Student: The target is GrlR, a bacterial negative regulator of type III secretion. Its sequence is: MYEGLWTVEFISEMNRTGKGVIILTKDGRLLGGDSGYYYSGTYNIANDNKISGQVLVIRYNPNAMSVLGDKNNFKLYFTGQIDNLHLSATAKTQEMPQYTMKIIANRKADF

The starting design is a helical minibinder of 63 residues: SEPEQEFFKYLVEYLEEIAEEKDKEKRKRKLKKARKLYNEFKEADDKERREKLIEELVEAINS

Folding the sequences together gives this model.
């Protein structure tokens, strides 16, 4: 349904951008990464195509900097909308809930 | 942990390769392999099994 490979873009409030790849699995897991961080988390889709979840983001490249600054790891909570081709969401950390990040993703392949 | 970070580093590399693959059948086959390796790594409970899975992932990249 929504499982597969997605390309993702992140845009911070400071207009810093990043790009990555994720997979969504049938059992509600989210995993992926970019050139500096990897992602591991969960998602849930409600009846009206609302998606929500939480993602642990961990630095593996010591020279990398996230769109949220110079952090080794952090947890994001996201909510948004999803269909079979497009995902649009906002995410924030618990530590700085006043700062949000926009997420736009496009489905690239299915399993 | 160090083995987990190493596995995910290569997993991300493989997923990026898959995203650039234009052959639809090849892309699907590689994506299923990535999922299988991730599931096996998640269930692995010893370092030798994890190292073997990292080696399998590295061999899959650009193959």
């Amino acid at each position: 349904m929504y499982e597969g490979l997605w390309t993702v873009e992140f845009i911070s409030e400071m207009n810093r951008t990043g790009k990555g790849v994720i997979i969504l699995t049938k059992d509600g897991r989210l995993l992926g990464g970019d050139s500096g961080y990897y992602y591991s988390g969960t998602y849930n889709i409600a009846n009206d195509n609302k998606i929500s979840g939480q993602v642990l983001v961990i630095r593996y490249n010591p020279n990398a900097m996230s769109v949220l600054g110079d952090k080794n790891n952090f947890k994001l909570y996201f909510t948004g909308q999803i269909d079979n081709l497009h995902l649009s969401a906002t995410a924030k950390t618990q530590e700085m809930p006043q700062y949000t990040m926009k997420i736009i993703a496009n489905r690239k392949a299915d399993f | 942990s160090e083995p987990e970070q190493e596995f995910f580093k290569y997993l991300v590399e493989y997923l990026e390769e898959i995203a650039e693959e234009k052959d639809k059948e090849k892309r699907k086959r590689k994506l299923k392999k990535a999922r299988k390796l991730y599931n096996e790594f998640k269930e692995a409970d010893d370092k030798e099994r994890r190292e073997k899975l990292i080696e399998e992932l590295v061999e899959a990249i650009n193959s």

Where does it sit?

Tutor: Two of its helices lie across the target's strands, around Leu5, Val21 and Ile23, and reach loops carrying Tyr60, Asp110 and Phe111. Nothing here is measured: structures and binding effects are all computed.

Student: How do the binder substitutions Glu16→Asp and Ile18→Lys change affinity?

Tutor: They probably lower it sharply. In the first helix, Glu16 touches the target's Val21 and Ile18 its Leu5. The variant has no reliable placement, so its contacts are unknown, but a charge beside leucine plausibly fits poorly.

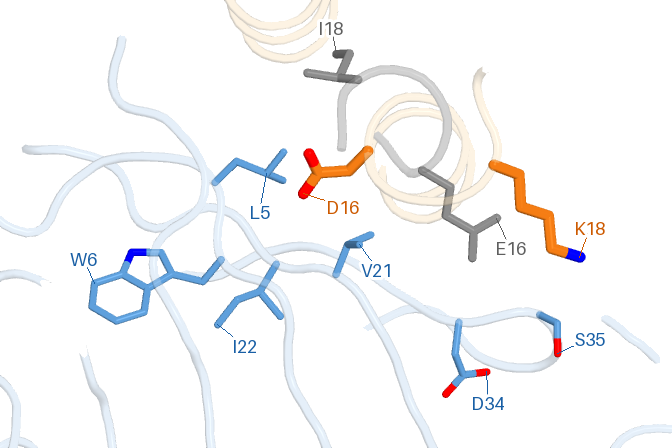
Glu16→Asp and Ile18→Lys, overlaid on the earlier pose near the target's Leu5 and Val21, with old side chains gray, new ones orange and target residues blue. These views use one predicted model apiece and draw its polar contacts as dashes; only those that persist from model to model count as bonds in the text.

Student: Could Leu11→Val with Lys28→Leu cost the binder some grip?

Tutor: Yes, the predicted grip loosens greatly. Val11 trades a faint contact with the target's Leu31 for one with its Tyr38. In the second helix, Leu28 still touches the target's Phe111 but cannot keep lysine's salt bridge to Asp110, a likely cost.

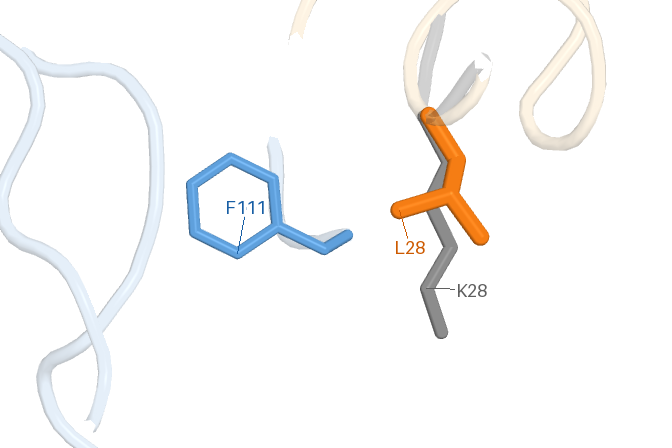
Lys28→Leu beside the target's Phe111, with the old binder overlaid on the new pose.

Student: How does binding shift, if at all, with Gln5→Asn and Val12→Ile?

Tutor: It isn't predicted to shift appreciably. Position 5 moves from the target's Tyr38 to its Tyr60, and Ile12 adds the target's Gly32 to valine's contacts with Gly33 and Asp34. The starting design remains the running best.

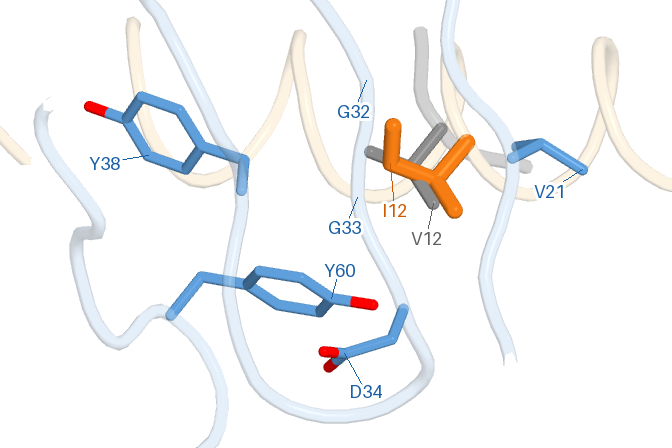
Val12→Ile near the target's Gly32, Gly33 and Asp34.

Student: Is binding enhanced by Lys32→Arg with Arg35→Leu?

Tutor: Yes, the model has it enhanced. Both positions still touch the target's Phe111, and Arg32 adds a hydrogen bond to its backbone, while leucine offers the ring a nonpolar partner. The binder's Asn39 also gains a hydrogen bond to the target's Arg29. Either substitution could be responsible, and both enter the running best.

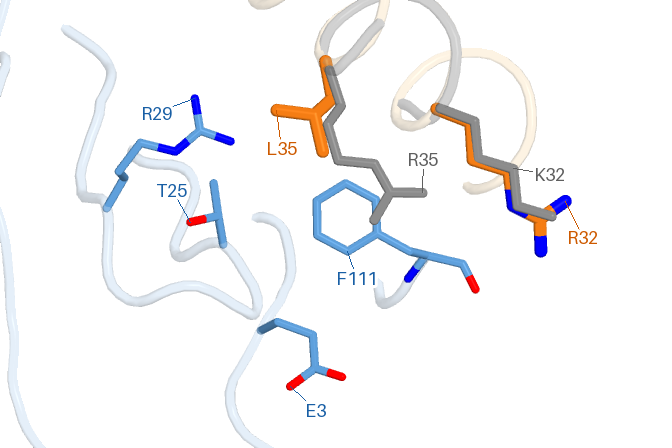
Lys32→Arg and Arg35→Leu near the target's Arg29 and Phe111.

Student: Do Lys28→Arg and Asn39→Asp improve affinity?

Tutor: Yes, predicted affinity improves, and both are kept. Arg28 retains the salt bridge to the target's Asp110 and also lies against Phe111. Asp39 turns the hydrogen bond with the target's Arg29 into a salt bridge, and the binder's Lys42 no longer crowds that positive charge. Better charge matching may explain the gain.

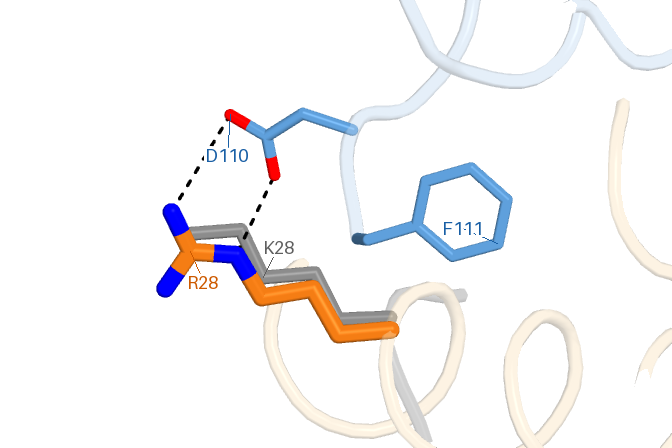
Lys28→Arg beside the target's Asp110 and Phe111.

Student: What do Ala19→Ile and Arg28→Met do to affinity?

Tutor: They probably lower it a great deal. Ala19 only grazes the target, whereas isoleucine presses against its Leu5 and Val21. Met28 keeps the target's Phe111 but loses Asp110, and the binder's Arg27 loses a hydrogen bond to the target's Lys108 backbone. Added nonpolar contact apparently fails to compensate.

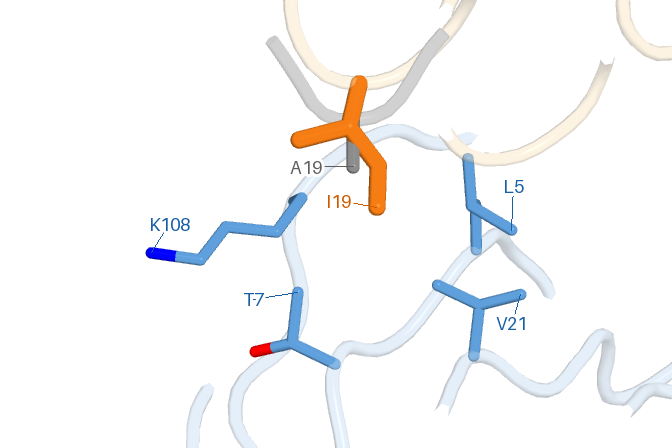
Ala19→Ile among the target's Leu5, Thr7, Val21 and Lys108.

Student: Could Gln5→Asn and Val12→Ile, now on the running best, cost some grip?

Tutor: No, the modelled grip tightens, and both are carried forward. Position 5 touches the target's Tyr60 before and after. Ile12 now reaches the target's Tyr38 and Tyr60 as well as Gly32, Gly33 and Asp34. This pair was neutral earlier, so its value seems to depend on the surrounding design.

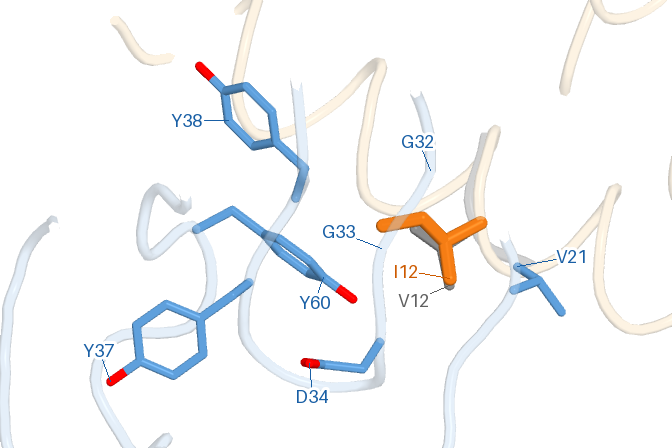
Val12→Ile near the target's Gly32, Gly33, Asp34, Tyr38 and Tyr60.

Student: Which way, if any, does binding shift with Leu15→Ile and Arg28→Ala?

Tutor: Downward, by prediction. Ile15 keeps the target's Val21 and Ile23 but loses Leu5. Ala28 still touches the target's Phe111, yet gives up arginine's hydrogen bond to that residue's backbone and the salt bridge to Asp110. Either loss could matter.

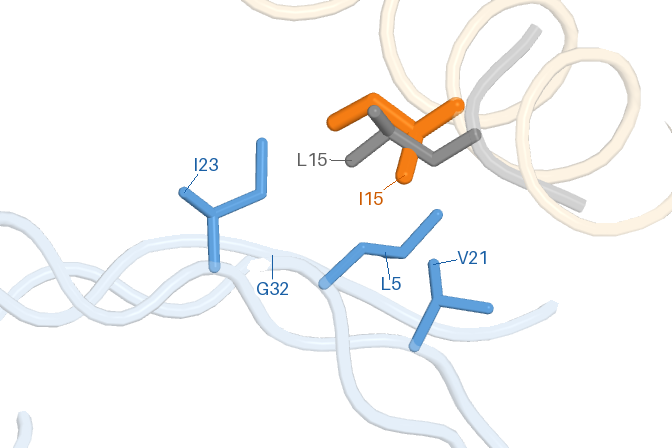
Leu15→Ile near the target's Leu5, Val21 and Ile23.

Student: Is binding enhanced by Lys24→Pro with Glu59→Asp?

Tutor: No, it is expected to be essentially unaltered. These positions, in the second and third helices, make no lasting target contact before or after. The binder's Arg28 loses its hydrogen bond to the target's Phe111, with little apparent effect. Neither substitution is kept.

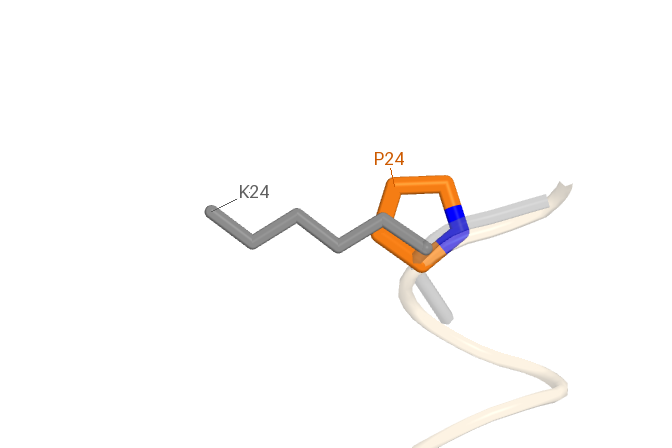
Lys24→Pro, with no target residue near enough to draw.

Student: Could you tell me whether Leu15→Ile with Leu35→Ala improves affinity?

Tutor: No, computed affinity drops steeply. Here Ile15 keeps all three of leucine's partners, but Ala35 loses the target's Thr25 and Phe111. Lost coverage there is a plausible cause, though the binder's Ile12, Arg27 and Leu31 also shed contacts.

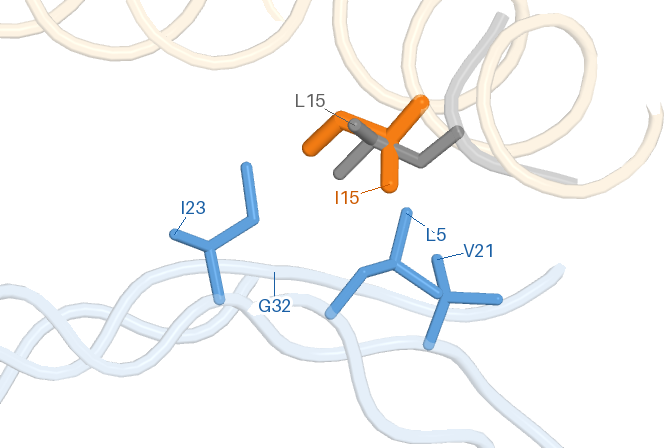
Leu15→Ile beside the target's Leu5, Val21, Ile23 and Gly32.

Student: How do Phe8→Ile and Leu31→Ile change affinity?

Tutor: They probably lower it. Ile8 keeps the target's Tyr38 and adds Tyr60, though the binder's Glu4 loses its hydrogen bond to that Tyr38. The binder's Leu31 nestles among the target's Gly4, Leu5, Ile23, Ala109 and Phe111, while isoleucine reaches only Leu5 and Phe111. Branching nearer the backbone may fill this pocket less well.

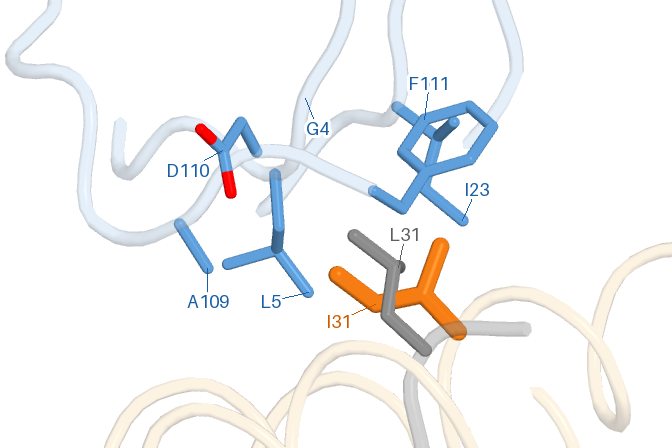
Leu31→Ile among the target's Gly4, Leu5, Ile23, Ala109 and Phe111.

Student: Might Lys9→Leu with Asp39→Gln cost some grip?

Tutor: Yes, the predicted grip loosens. Leu9 touches the target's Tyr60 as lysine does, though the binder's Ile12 loses that contact. Neutral Gln39 only brushes the target's Arg29, so the missing salt bridge is a likely contributor.

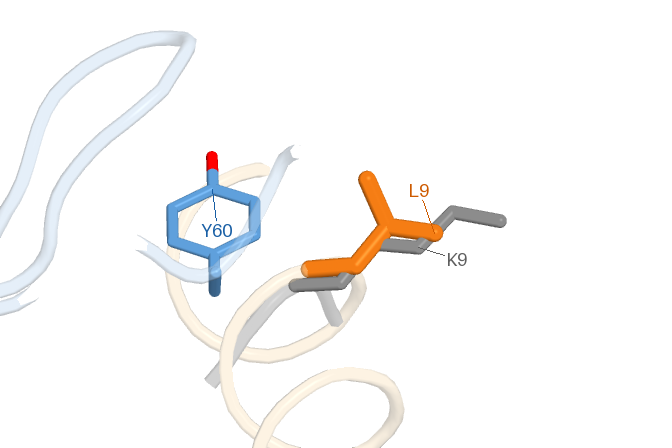
Lys9→Leu beside the target's Tyr60.

Student: Does binding shift with Asn5→Trp and Arg28→Asp?

Tutor: It shifts far downward in the model. Trp5 extends from the target's Tyr60 to Asn61 and Pro62, while the binder's Lys9 and Ile12 lose Tyr60. Asp28 puts a negative charge beside the target's Asp110, probably replacing attraction with repulsion, even though the binder's Lys24 picks up a salt bridge there.

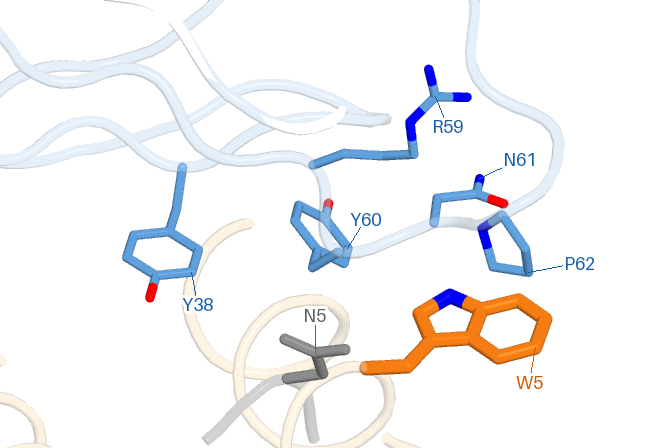
Asn5→Trp near the target's Tyr60, Asn61 and Pro62.

Student: Is binding enhanced by Lys9→Ile with Ala19→Phe?

Tutor: No, it is predicted to be greatly diminished. Ile9 keeps the target's Tyr60. Ala19 touches the target's Lys108, and phenylalanine adds Leu5, Trp6, Thr7 and Val21, but the binder's Arg27 loses its hydrogen bond to Lys108. That also happens in the variant with Ile19, suggesting that bulk here disturbs the fit.

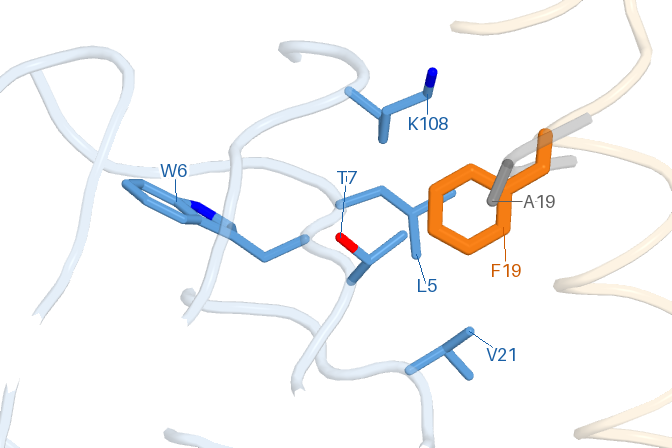
Ala19→Phe among the target's Leu5, Trp6, Thr7, Val21 and Lys108.

Student: Does Ile18→Asp with Leu31→Phe improve affinity?

Tutor: No, expected affinity falls a long way. Asp18 still meets the target's Leu5, now setting a charge against a nonpolar side chain. Phe31 swaps the target's Ala109 for Asp110, and the binder's Arg28 loses its hydrogen bond to Phe111. The charge, the larger ring or both may fit badly.

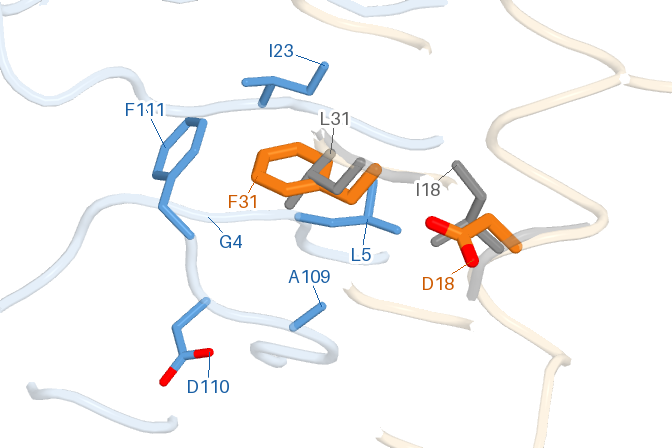
Ile18→Asp and Leu31→Phe near the target's Leu5, Ala109, Asp110 and Phe111.

Student: What happens to affinity with Arg28→Glu and Leu35→Ile?

Tutor: It probably falls sharply. Glu28 forfeits arginine's hold on the target's Asp110 and Phe111 and, like aspartate, brings two negative charges together. Ile35 keeps the target's Phe111 and trades Thr25 for Ile23. The charge reversal looks the likelier cause.

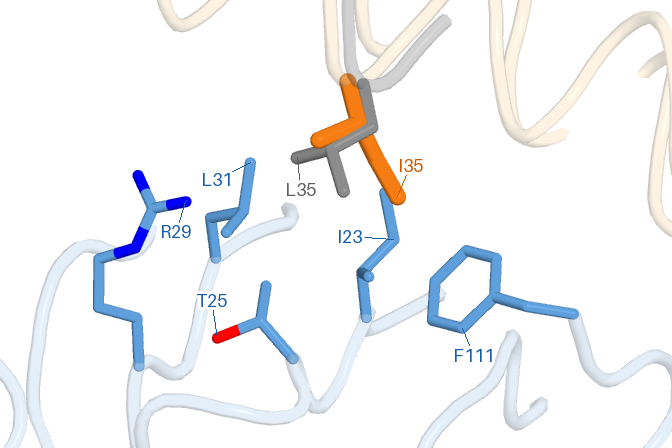
Leu35→Ile near the target's Ile23, Thr25 and Phe111.

Student: Could Ile12→Trp with Tyr38→Asp cost the binder grip?

Tutor: Yes, the modelled grip loosens greatly. Trp12 loses the target's Tyr38 but gains Val21 and a hydrogen bond to the Asp34 backbone. Asp38 leaves the target's Leu31, forming a salt bridge to its Arg29 and hydrogen bonds to its Tyr38 and Ser40. Meanwhile, the binder's Glu4 loses the target's Tyr38, and Leu15 loses the target's Leu5. With so many gains and losses, the contacts don't clearly explain the drop.

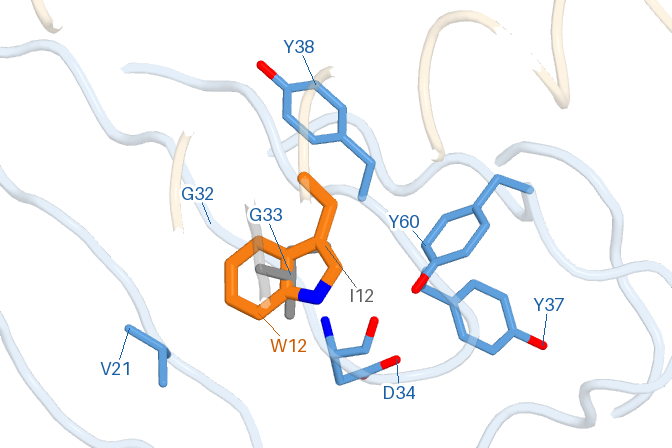
Ile12→Trp near the target's Val21, Asp34, Tyr38 and Tyr60.

Student: Which design is best overall?

Tutor: The one carrying Gln5→Asn, Val12→Ile, Lys28→Arg, Lys32→Arg, Arg35→Leu and Asn39→Asp. It has a confidently modelled interface and is predicted to bind far better than the start. Its sequence is: SEPENEFFKYLIEYLEEIAEEKDKEKRRRKLRKALKLYDEFKEADDKERREKLIEELVEAINS

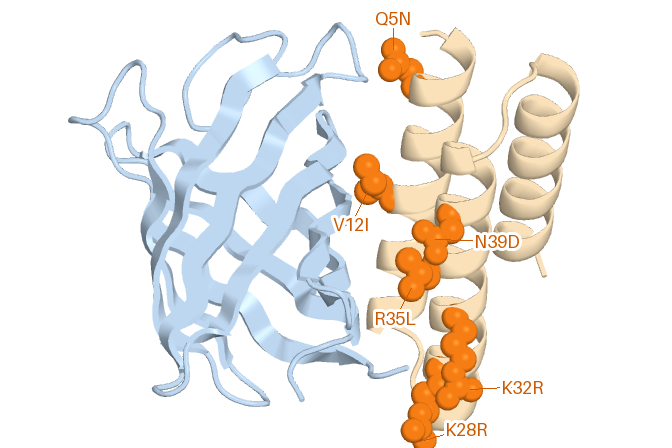
The final complex, with the target pale blue, the binder pale orange and side chains that differ from the start as orange spheres.

Student: What does this target want from a binder?

Tutor: Substitutions come in pairs, so each position's role is an inference. The predictions favor a nonpolar center: the binder's Leu15, Ile18 and Leu31 around the target's Leu5, Ile12 over its Gly32 and Gly33, and Leu35 against its Phe111. The binder's Phe8 and Tyr38 cover the target's Tyr38 and Leu31, respectively, and position 19 seems best left small.

Around that center, they favor complementary polar groups: the binder's Arg28 facing the target's Asp110, Asp39 facing its Arg29, and Arg27 and Arg32 reaching its backbone at Lys108 and Phe111. They argue against a neutral or acidic residue at 28, a charge at 18, reshaping the leucines at 15, 31 and 35, and adding bulk merely to touch more of the target.